Designing a minibinder against a rhodanese domain protein

A negatively charged aspartate sits on a loop at the edge of a largely hydrophobic site on the target, a rhodanese domain-containing protein from Paracoccaceae. An 86-residue minibinder meets this site with two helices. All structures and binding changes here come from computation, and none is measured in the lab.

Target: MMVDQKASFVKDVTEVAAASKLGDYEIIDARSPGRFRGEEDEPREGLRKGHIPNSKNVFFKSLLNDDQTFKNISELKQIFHSAGIDMSKPAITTCGSGVTAAVLNLGLELIGKTDHSLYDGSWTEWGMSPILPIATGDKK

Starting binder: MRPEEKVEMFEEQKDLITPLLERAENEKEFSLIVLMFKLFQRDVRRFVRRNPGFKRKLRSLVRRFRKQLEKFYEEFGGFEDDFEDV

The two are predicted to dock like this:
Amino acid sequence: MMVDQKASFVKDVTEVAAASKLGDYEIIDARSPGRFRGEEDEPREGLRKGHIPNSKNVFFKSLLNDDQTFKNISELKQIFHSAGIDMSKPAITTCGSGVTAAVLNLGLELIGKTDHSLYDGSWTEWGMSPILPIATGDKK
Amino acid sequence: MRPEEKVEMFEEQKDLITPLLERAENEKEFSLIVLMFKLFQRDVRRFVRRNPGFKRKLRSLVRRFRKQLEKFYEEFGGFEDDFEDV
Repeated sequence: MMVDQKASFVKDVTEVAAASKLGDYEIIDARSPGRFRGEEDEPREGLRKGHIPNSKNVFFKSLLNDDQTFKNISELKQIFHSAGIDMSKPAITTCGSGVTAAVLNLGLELIGKTDHSLYDGSWTEWGMSPILPIATGDKK
Repeated sequence: MRPEEKVEMFEEQKDLITPLLERAENEKEFSLIVLMFKLFQRDVRRFVRRNPGFKRKLRSLVRRFRKQLEKFYEEFGGFEDDFEDV
């Protein structure tokens, strides 16, 4: 079982930067909406506020019931649809440090979308960079 | 940010993943949960390298979480043990 060892499944910062510019992936941010918009303090000093340009926000908790089980398939599809996720594009998930992004990968898998990957550097890496672009608010 | 808050976050991540593991229905779902554990372990390892005073506590946490995963090895097929101790 080789889920995380292939370069194509775990994306690095260079691949995500290209995807952000080209728009050939849906980049889906699992963080809270406040962190995504740059309206909340980041947990690490020096970490810039905002999100990867052209990314869209699906808070990972929104996919889960109070007991930490996934919502049903119809509800999951609606959540991704409401966030504007184009299911015809491959997806890259991201979050603060990588772990909660995988909740989105599970949700995508449950609804039948198998062309998903994960950016394991996530906001900790992207937001600490002095040169990578950042968007705030609801801007792309 | 503060080391104690980060330790609390790691405990919350384990609590997030545990019910997802308990309800996994197939090999694909299990493989994604194994990925979540590998990323969790990586983050803990990096944290302990910079904060060695938390090594014992977090090693115990990672080991307990790994034990939970191991209960499902036979159900979902082989599980490759490439985890480094924390």

Each design adds mutations to the working design, the best so far, and is compared with it. Mutated residues always belong to the binder, and the partners they touch belong to the target.

Problem: Met1, in a loop, grazes target Pro43, and Leu16 in helix 1 rests on Phe60. Is predicted binding up, down or flat after M1R+L16Y?

Solution: Far down. Arg1 has no steady partner, while Tyr16 reaches Phe60, Lys61 and Gln68 and hydrogen-bonds to Lys61. Binder Arg23 loses Thr69, so the bulky ring may unsettle helix 1.

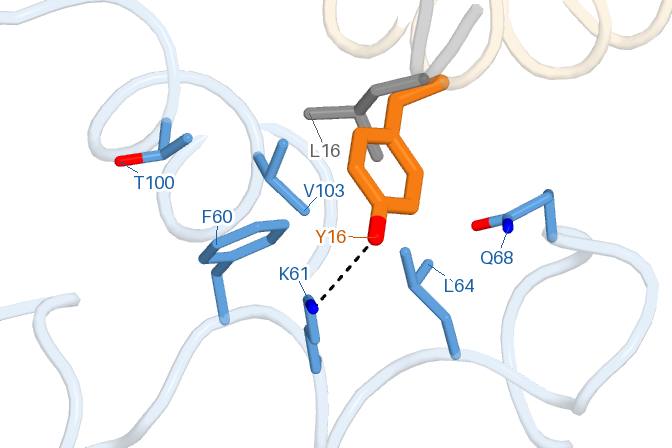
L16Y near target Phe60, Lys61 and Gln68, with the old side chain gray, the new one orange and target residues blue. The close-ups each come from a single predicted structure, whose polar contacts are dashed; the text goes by what most predictions agree on, which may be fewer bonds.

Problem: In helix 2, Ser31 touches target Val3, Leu32 lies against Phe9, Asn105, Leu106, Glu109 and His116, and Leu39 meets Val99 and Leu118. Does S31A+L32I+L39Y compromise predicted binding?

Solution: No, it is about unchanged, and the working design stays. Ala31 keeps Val3, Ile32 settles against Ala102, Asn105 and Leu106, and Tyr39 hydrogen-bonds to Asp120. Gains and losses may cancel.

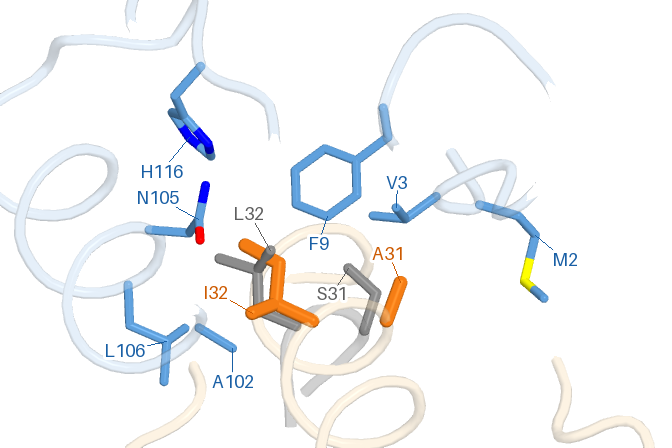
L32I and S31A near target Val3, Phe9, Ala102, Asn105 and Leu106.

Problem: Lys38 in helix 2 brushes target Gln5, and Leu39 touches Val99 and Leu118. Would K38R+L39V strengthen the modelled grip?

Solution: No, it weakens it greatly. Val39 meets Gly98 and Val99 but falls short of Leu118, and Arg38 lies near the positive Lys6. Lost reach and charge repulsion are both plausible causes.

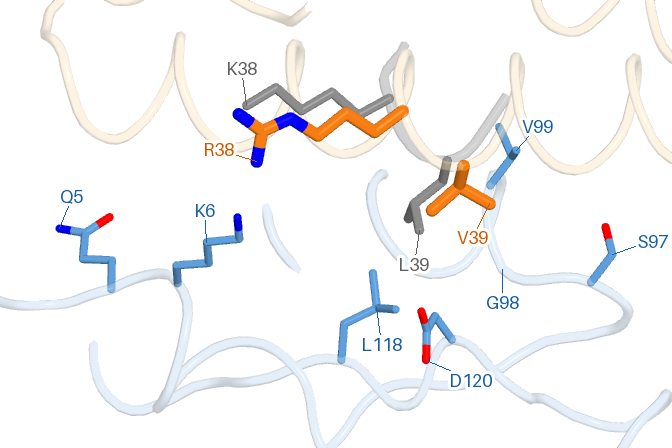
L39V and K38R near target Lys6, Gly98, Val99 and Leu118.

Problem: Arg23 in helix 1 rests on target Thr69, and Lys28 in helix 2 forms a salt bridge with Glu109. Does R23Y+K28H bring stronger predicted binding?

Solution: No, it weakens sharply. Tyr23 gains a hydrogen bond to the Phe70 backbone, and His28 hydrogen-bonds to Glu109. Histidine is mostly neutral, so losing the salt bridge may outweigh these additions.

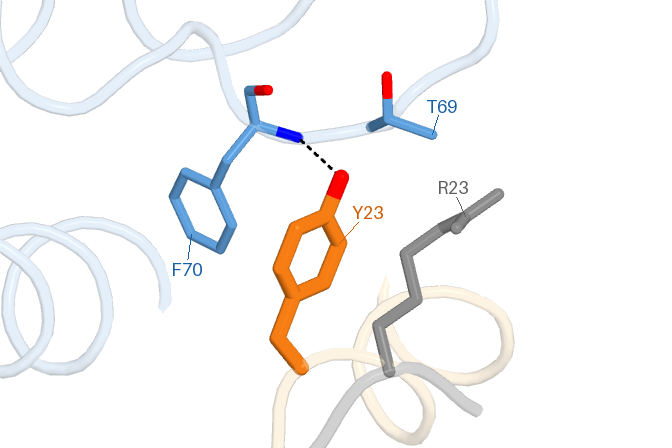
R23Y near target Thr69 and Phe70, with the old binder laid onto the new pose.

Problem: Gln13 in helix 1 touches target Val99. In helix 2, Glu27 skims target Met1 and Ser31 meets Val3. Up, down or flat: computed binding after Q13R+E27A+S31T?

Solution: Down by a wide margin. Arg13 keeps Val99, Ala27 has no lasting contact, and Thr31 only grazes Val3. These small changes do not explain the drop.

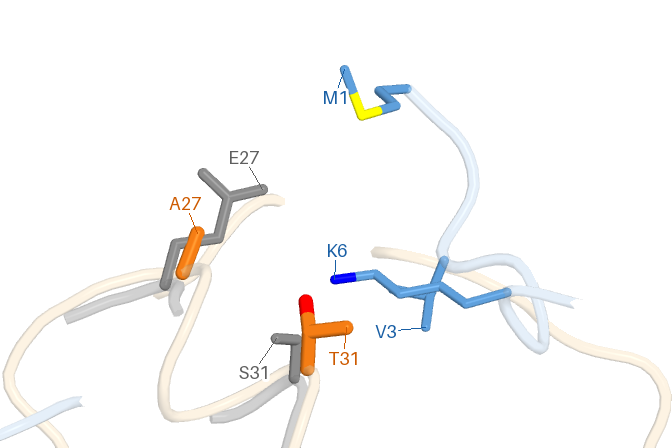
S31T and E27A near target Met1, Val3 and Lys6.

Problem: Pro19 in helix 1 leans on target Gln68, and Asp43 in helix 2 hydrogen-bonds to Ser97. Is predicted binding compromised by P19V+D43N?

Solution: It isn't; it strengthens, and this becomes the working design. Val19 reaches both Gln68 and Thr69, and Asn43 adds a hydrogen bond to the Ser97 backbone. Removing proline may steady the helix, and an amide can donate hydrogen bonds where a carboxylate cannot. Either mutation could be responsible.

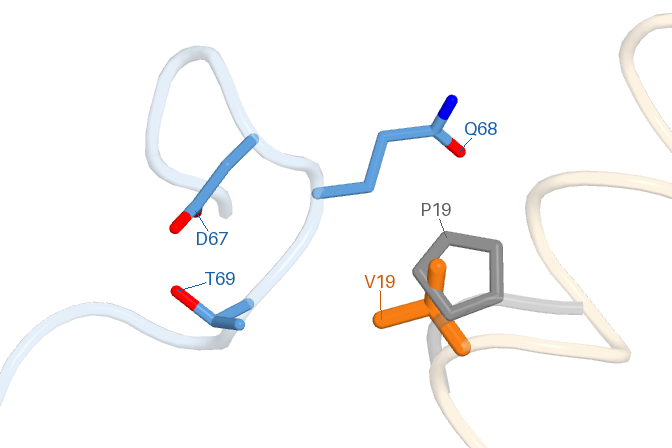
P19V near target Asp67, Gln68 and Thr69.

Problem: Gln13 touches target Val99, while Phe79, in a loop, has no steady partner. Would Q13V+F79L tighten the binder's predicted hold?

Solution: No, it loosens it considerably. Val13 scarcely reaches Val99, and Leu79 stays off the interface. Valine may be too short here, or the loop change may affect the binder's fold.

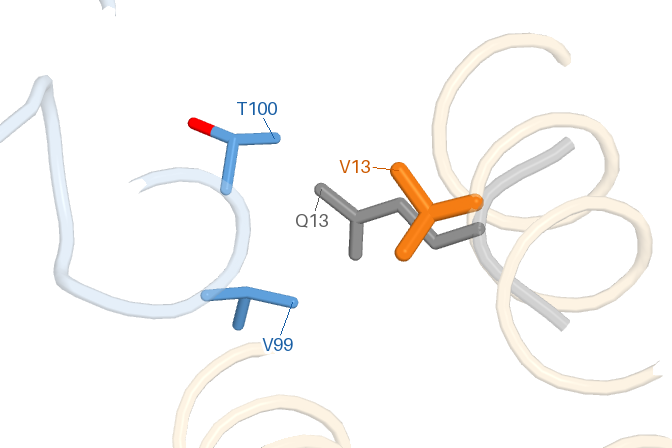
Q13V near target Val99 and Thr100.

Problem: In helix 1, Glu12 brushes target Gln68 and Leu20 sits against Phe70. Does E12Y+L20F give stronger modelled binding than the working design?

Solution: No, it weakens. Tyr12 finds Phe60, and Phe20 spreads over Leu64, Phe70, Val103 and Leu106. Binder Leu35 loses Val10, but the contacts offer no clear explanation.

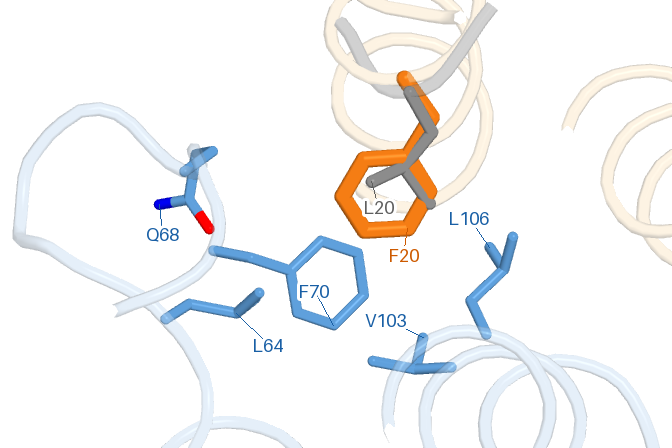
L20F near target Leu64, Phe70, Val103 and Leu106.

Problem: Leu35 in helix 2 covers target Phe9 and Val10, and Lys38 lies near Lys6. Is predicted binding up, down or flat after L35R+K38R?

Solution: Steeply down. Arg35 keeps only Phe9, Arg38 has no stable contact, and binder Arg42 and Asn43 lose hydrogen bonds to Asp120 and Ser97. A charge probably suits this hydrophobic spot poorly.

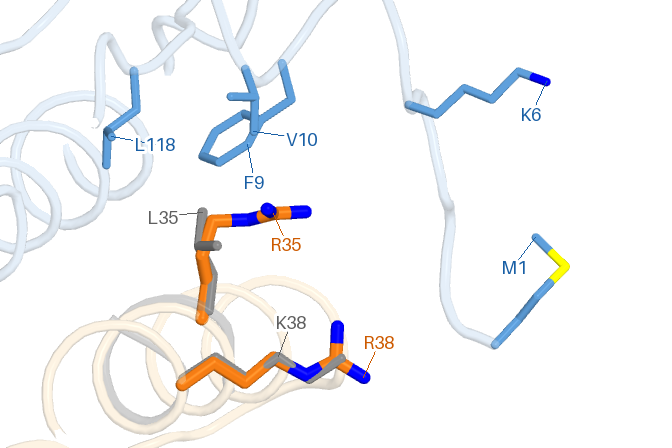
L35R and K38R near target Lys6, Phe9 and Val10.

Problem: Leu35 touches target Phe9 and Val10, and Leu39 touches Gly98 and Leu118. Does L35K+L39K compromise computed binding?

Solution: Yes, severely, and the binder shifts. Lys35 loses Val10, while Lys39 gives up Leu118 and hydrogen-bonds to the Asp120 backbone. That bond probably cannot repay the cost of placing charges against nonpolar side chains.

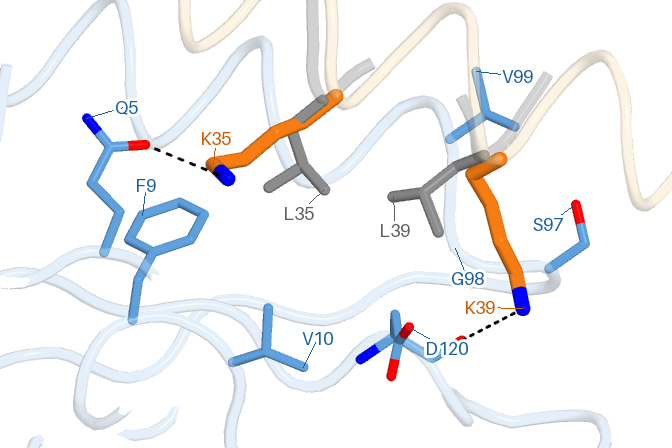
L39K and L35K near target Phe9, Val10, Gly98, Val99 and Asp120.

Problem: Met1 contacts target Pro43, Leu16 rests on Gln68 with a backbone hydrogen bond, and Lys38 neighbors Lys6. Would M1L+L16N+K38S strengthen the predicted grip?

Solution: No, it becomes far weaker. The binder cannot be placed reliably, so its contacts are unknown. Small, polar Asn16 may be a poor match for the hydrophobic surface nearby.

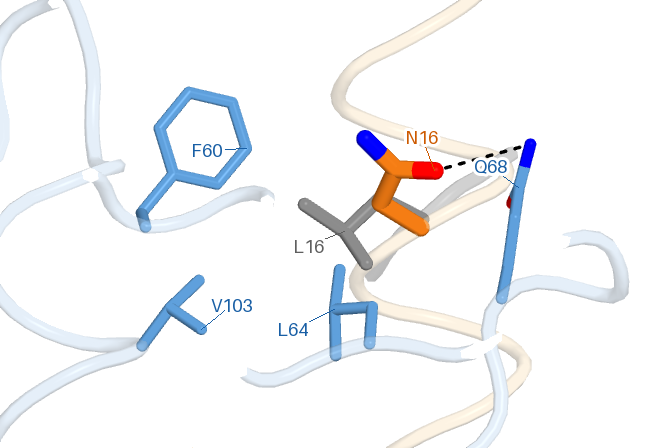
L16N near target Phe60, Leu64, Gln68 and Val103.

Problem: Leu20 touches target Phe70, Lys28 touches Glu109, and Ile33 in helix 2 touches Leu106. Does L20S+K28R+I33M bring about stronger predicted binding?

Solution: No, much weaker. Arg28 forms a salt bridge with Glu109, but Ser20 hardly reaches its neighbors and Met33 leaves Leu106. Thinner hydrophobic packing is the likely cost.

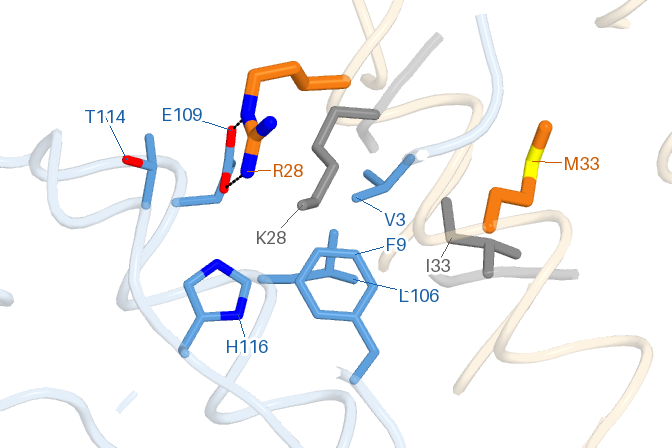
K28R and I33M near target Leu106, Glu109 and Thr114.

Problem: Arg23 rests on target Thr69, and Leu32 meets Phe9, Asn105, Leu106 and His116. Up, down or flat: modelled binding after R23N+L32I?

Solution: Up, and both mutations are carried forward. Asn23 only skims Thr69, Ile32 lies against Ala102, Asn105 and Leu106, and binder Leu20 gains Leu106. The helices may sit better around Leu106, although L32I earlier brought no net gain with other mutations.

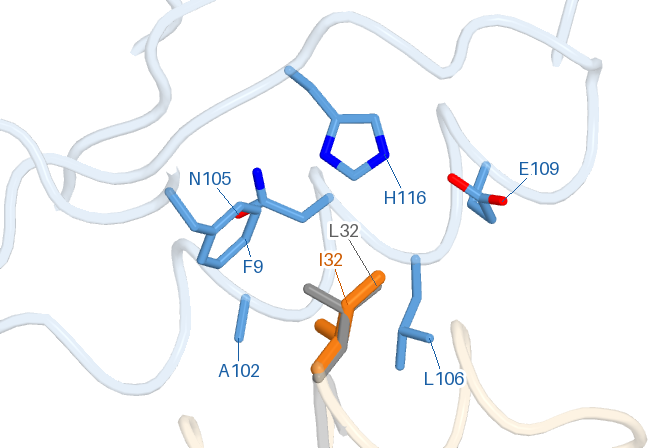
L32I near target Phe9, Ala102, Asn105, Leu106 and His116.

Problem: Met1 grazes target Pro43, Lys28 pairs with Glu109, and Met36 in helix 2 covers Val99 and Ala102. Does M1Y+K28H+M36V compromise predicted binding?

Solution: Yes, heavily, and no trustworthy binding arrangement emerges. His28 would forfeit the salt bridge, and Val36 may be too short to span the surface that methionine covers.

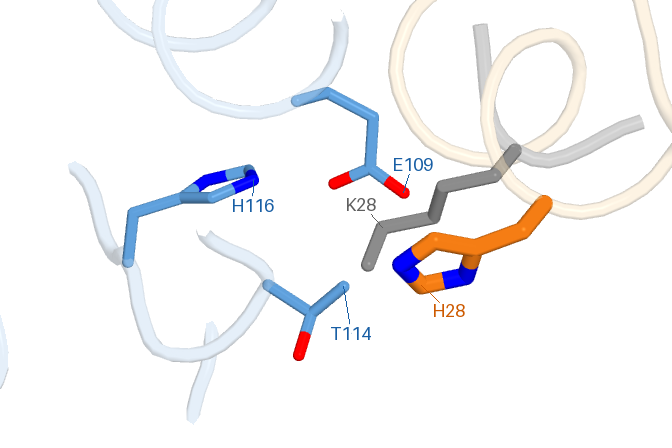
K28H near target Glu109, Thr114 and His116.

Problem: Met1 brushes target Pro43, Val19 touches Gln68 and Thr69, and Met36 meets Val99 and Ala102. Would M1V+V19K+M36W improve the computed grip?

Solution: No, it weakens it drastically, and the binder's position is uncertain. Rigid tryptophan may not fit where flexible methionine does, though the other mutations could contribute.

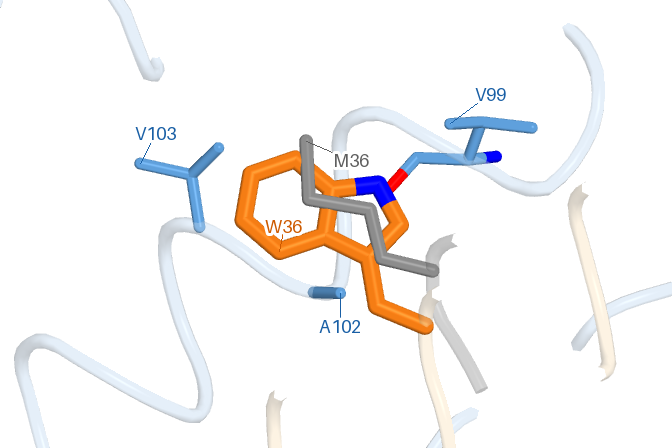
M36W near target Val99, Ala102 and Val103.

Problem: Leu20 lies against target Phe70 and Leu106, Ile33 also touches Leu106, and Lys38 sits near Lys6. Does L20M+I33F+K38R outdo the working design in predicted binding?

Solution: No, it falls far behind. Met20 meets Leu64 and Phe70 but loses Leu106, and neither Phe33 nor Arg38 holds a partner. Uncovering Leu106 may matter, which suggests that being hydrophobic is not enough without the shape to fit.

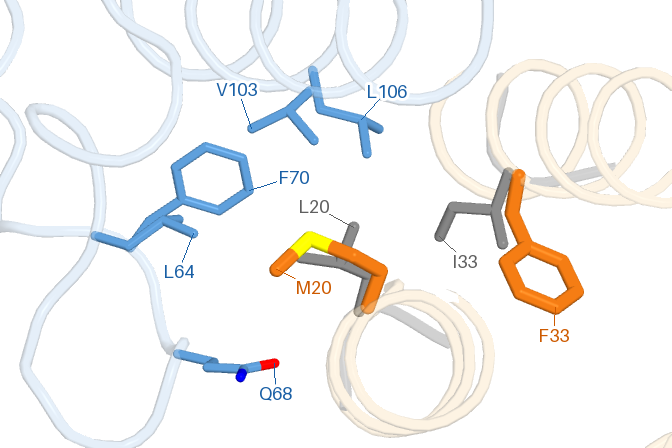
L20M and I33F near target Leu64, Phe70 and Leu106.

Problem: Leu16 contacts target Gln68, Leu20 touches Phe70 and Leu106, and Leu39 meets Gly98, Leu118 and Asp120. Is predicted binding up, down or flat after L16M+L20F+L39Y?

Solution: Up, making this the working design. Met16 spans Phe60, Leu64, Gln68 and Val103, and Phe20 covers Leu64, Phe70, Val103 and Leu106. Tyr39 adds Val99 and a hydrogen bond to Asp120. Fuller coverage probably helps, but L20F and L39Y each appeared earlier in designs that did not improve, so their value may depend on the accompanying residues.

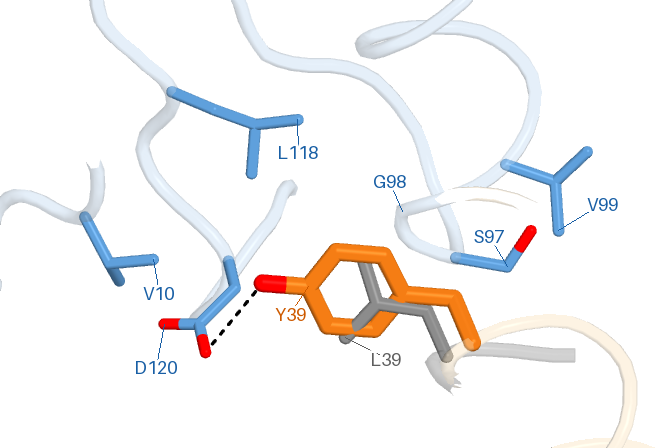
L39Y near target Gly98, Val99, Leu118 and Asp120.

Problem: Lys28 pairs with target Glu109, Ser31 skims Gln5, and Met36 covers Ala102, Val103 and Leu106. Is modelled binding compromised by K28N+S31D+M36K?

Solution: Yes, greatly, and the complex cannot be modelled with confidence. Asn28 cannot form a salt bridge, and Lys36 would bring a charge onto hydrophobic ground. Both are likely costs.

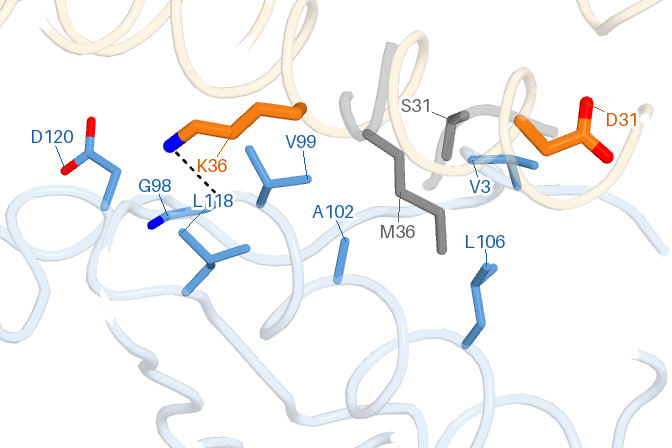
M36K and S31D near target Val3, Val99, Ala102 and Leu106.

Problem: Phe40 in helix 2 grazes target Val99, and Phe79 has no steady partner. Would F40N+F79N strengthen the predicted hold?

Solution: No, it weakens it sharply, leaving no dependable placement. The sparse contacts do not explain this, but these rings may support the binder's own fold.

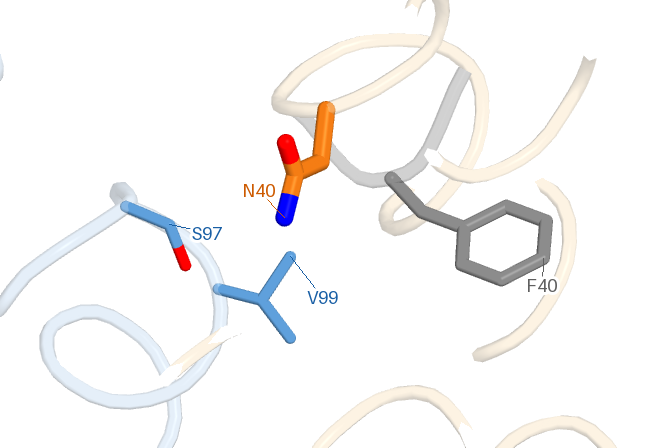
F40N near target Ser97 and Val99, with the variant laid onto the earlier design's pose.

The best design overall carries L16M+P19V+L20F+R23N+L32I+L39Y+D43N. It is predicted to bind far better than the start, with a confidently modelled interface.

Final binder: MRPEEKVEMFEEQKDMITVFLENAENEKEFSIIVLMFKYFQRNVRRFVRRNPGFKRKLRSLVRRFRKQLEKFYEEFGGFEDDFEDV

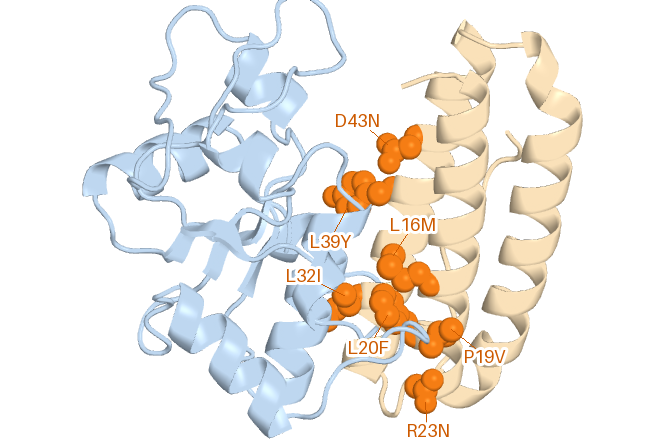
The whole final complex, with the target pale blue, the binder pale orange and side chains that differ from the start as orange spheres.

For this target, the predictions favor a well-fitted hydrophobic center with polar contacts at the rim, although every mutation was judged in combination. On binder helix 1, that means flexible Met16 and aromatic Phe20 over target Phe60, Leu64, Phe70, Val103 and Leu106, with Val19 beside Gln68 and Thr69 and Gln13 against Val99. On helix 2, branched Ile32 and Ile33 join flexible Met36 around target Ala102 and Leu106, while Leu35 covers Phe9.

At the rim, they favor positive binder Lys28 opposite target Glu109, and Tyr39 with its ring against Leu118 and its hydroxyl able to reach Asp120. Binder Arg42 and Asn43 supply hydrogen bonds to the Ser97 backbone.

The predictions argue against charges at binder positions 35, 36 and 39, small polar residues at 16 and 20, valine or tryptophan at 36, and losing the charge at 28. They also suggest caution in replacing binder Phe40 and Phe79, however little these touch the target.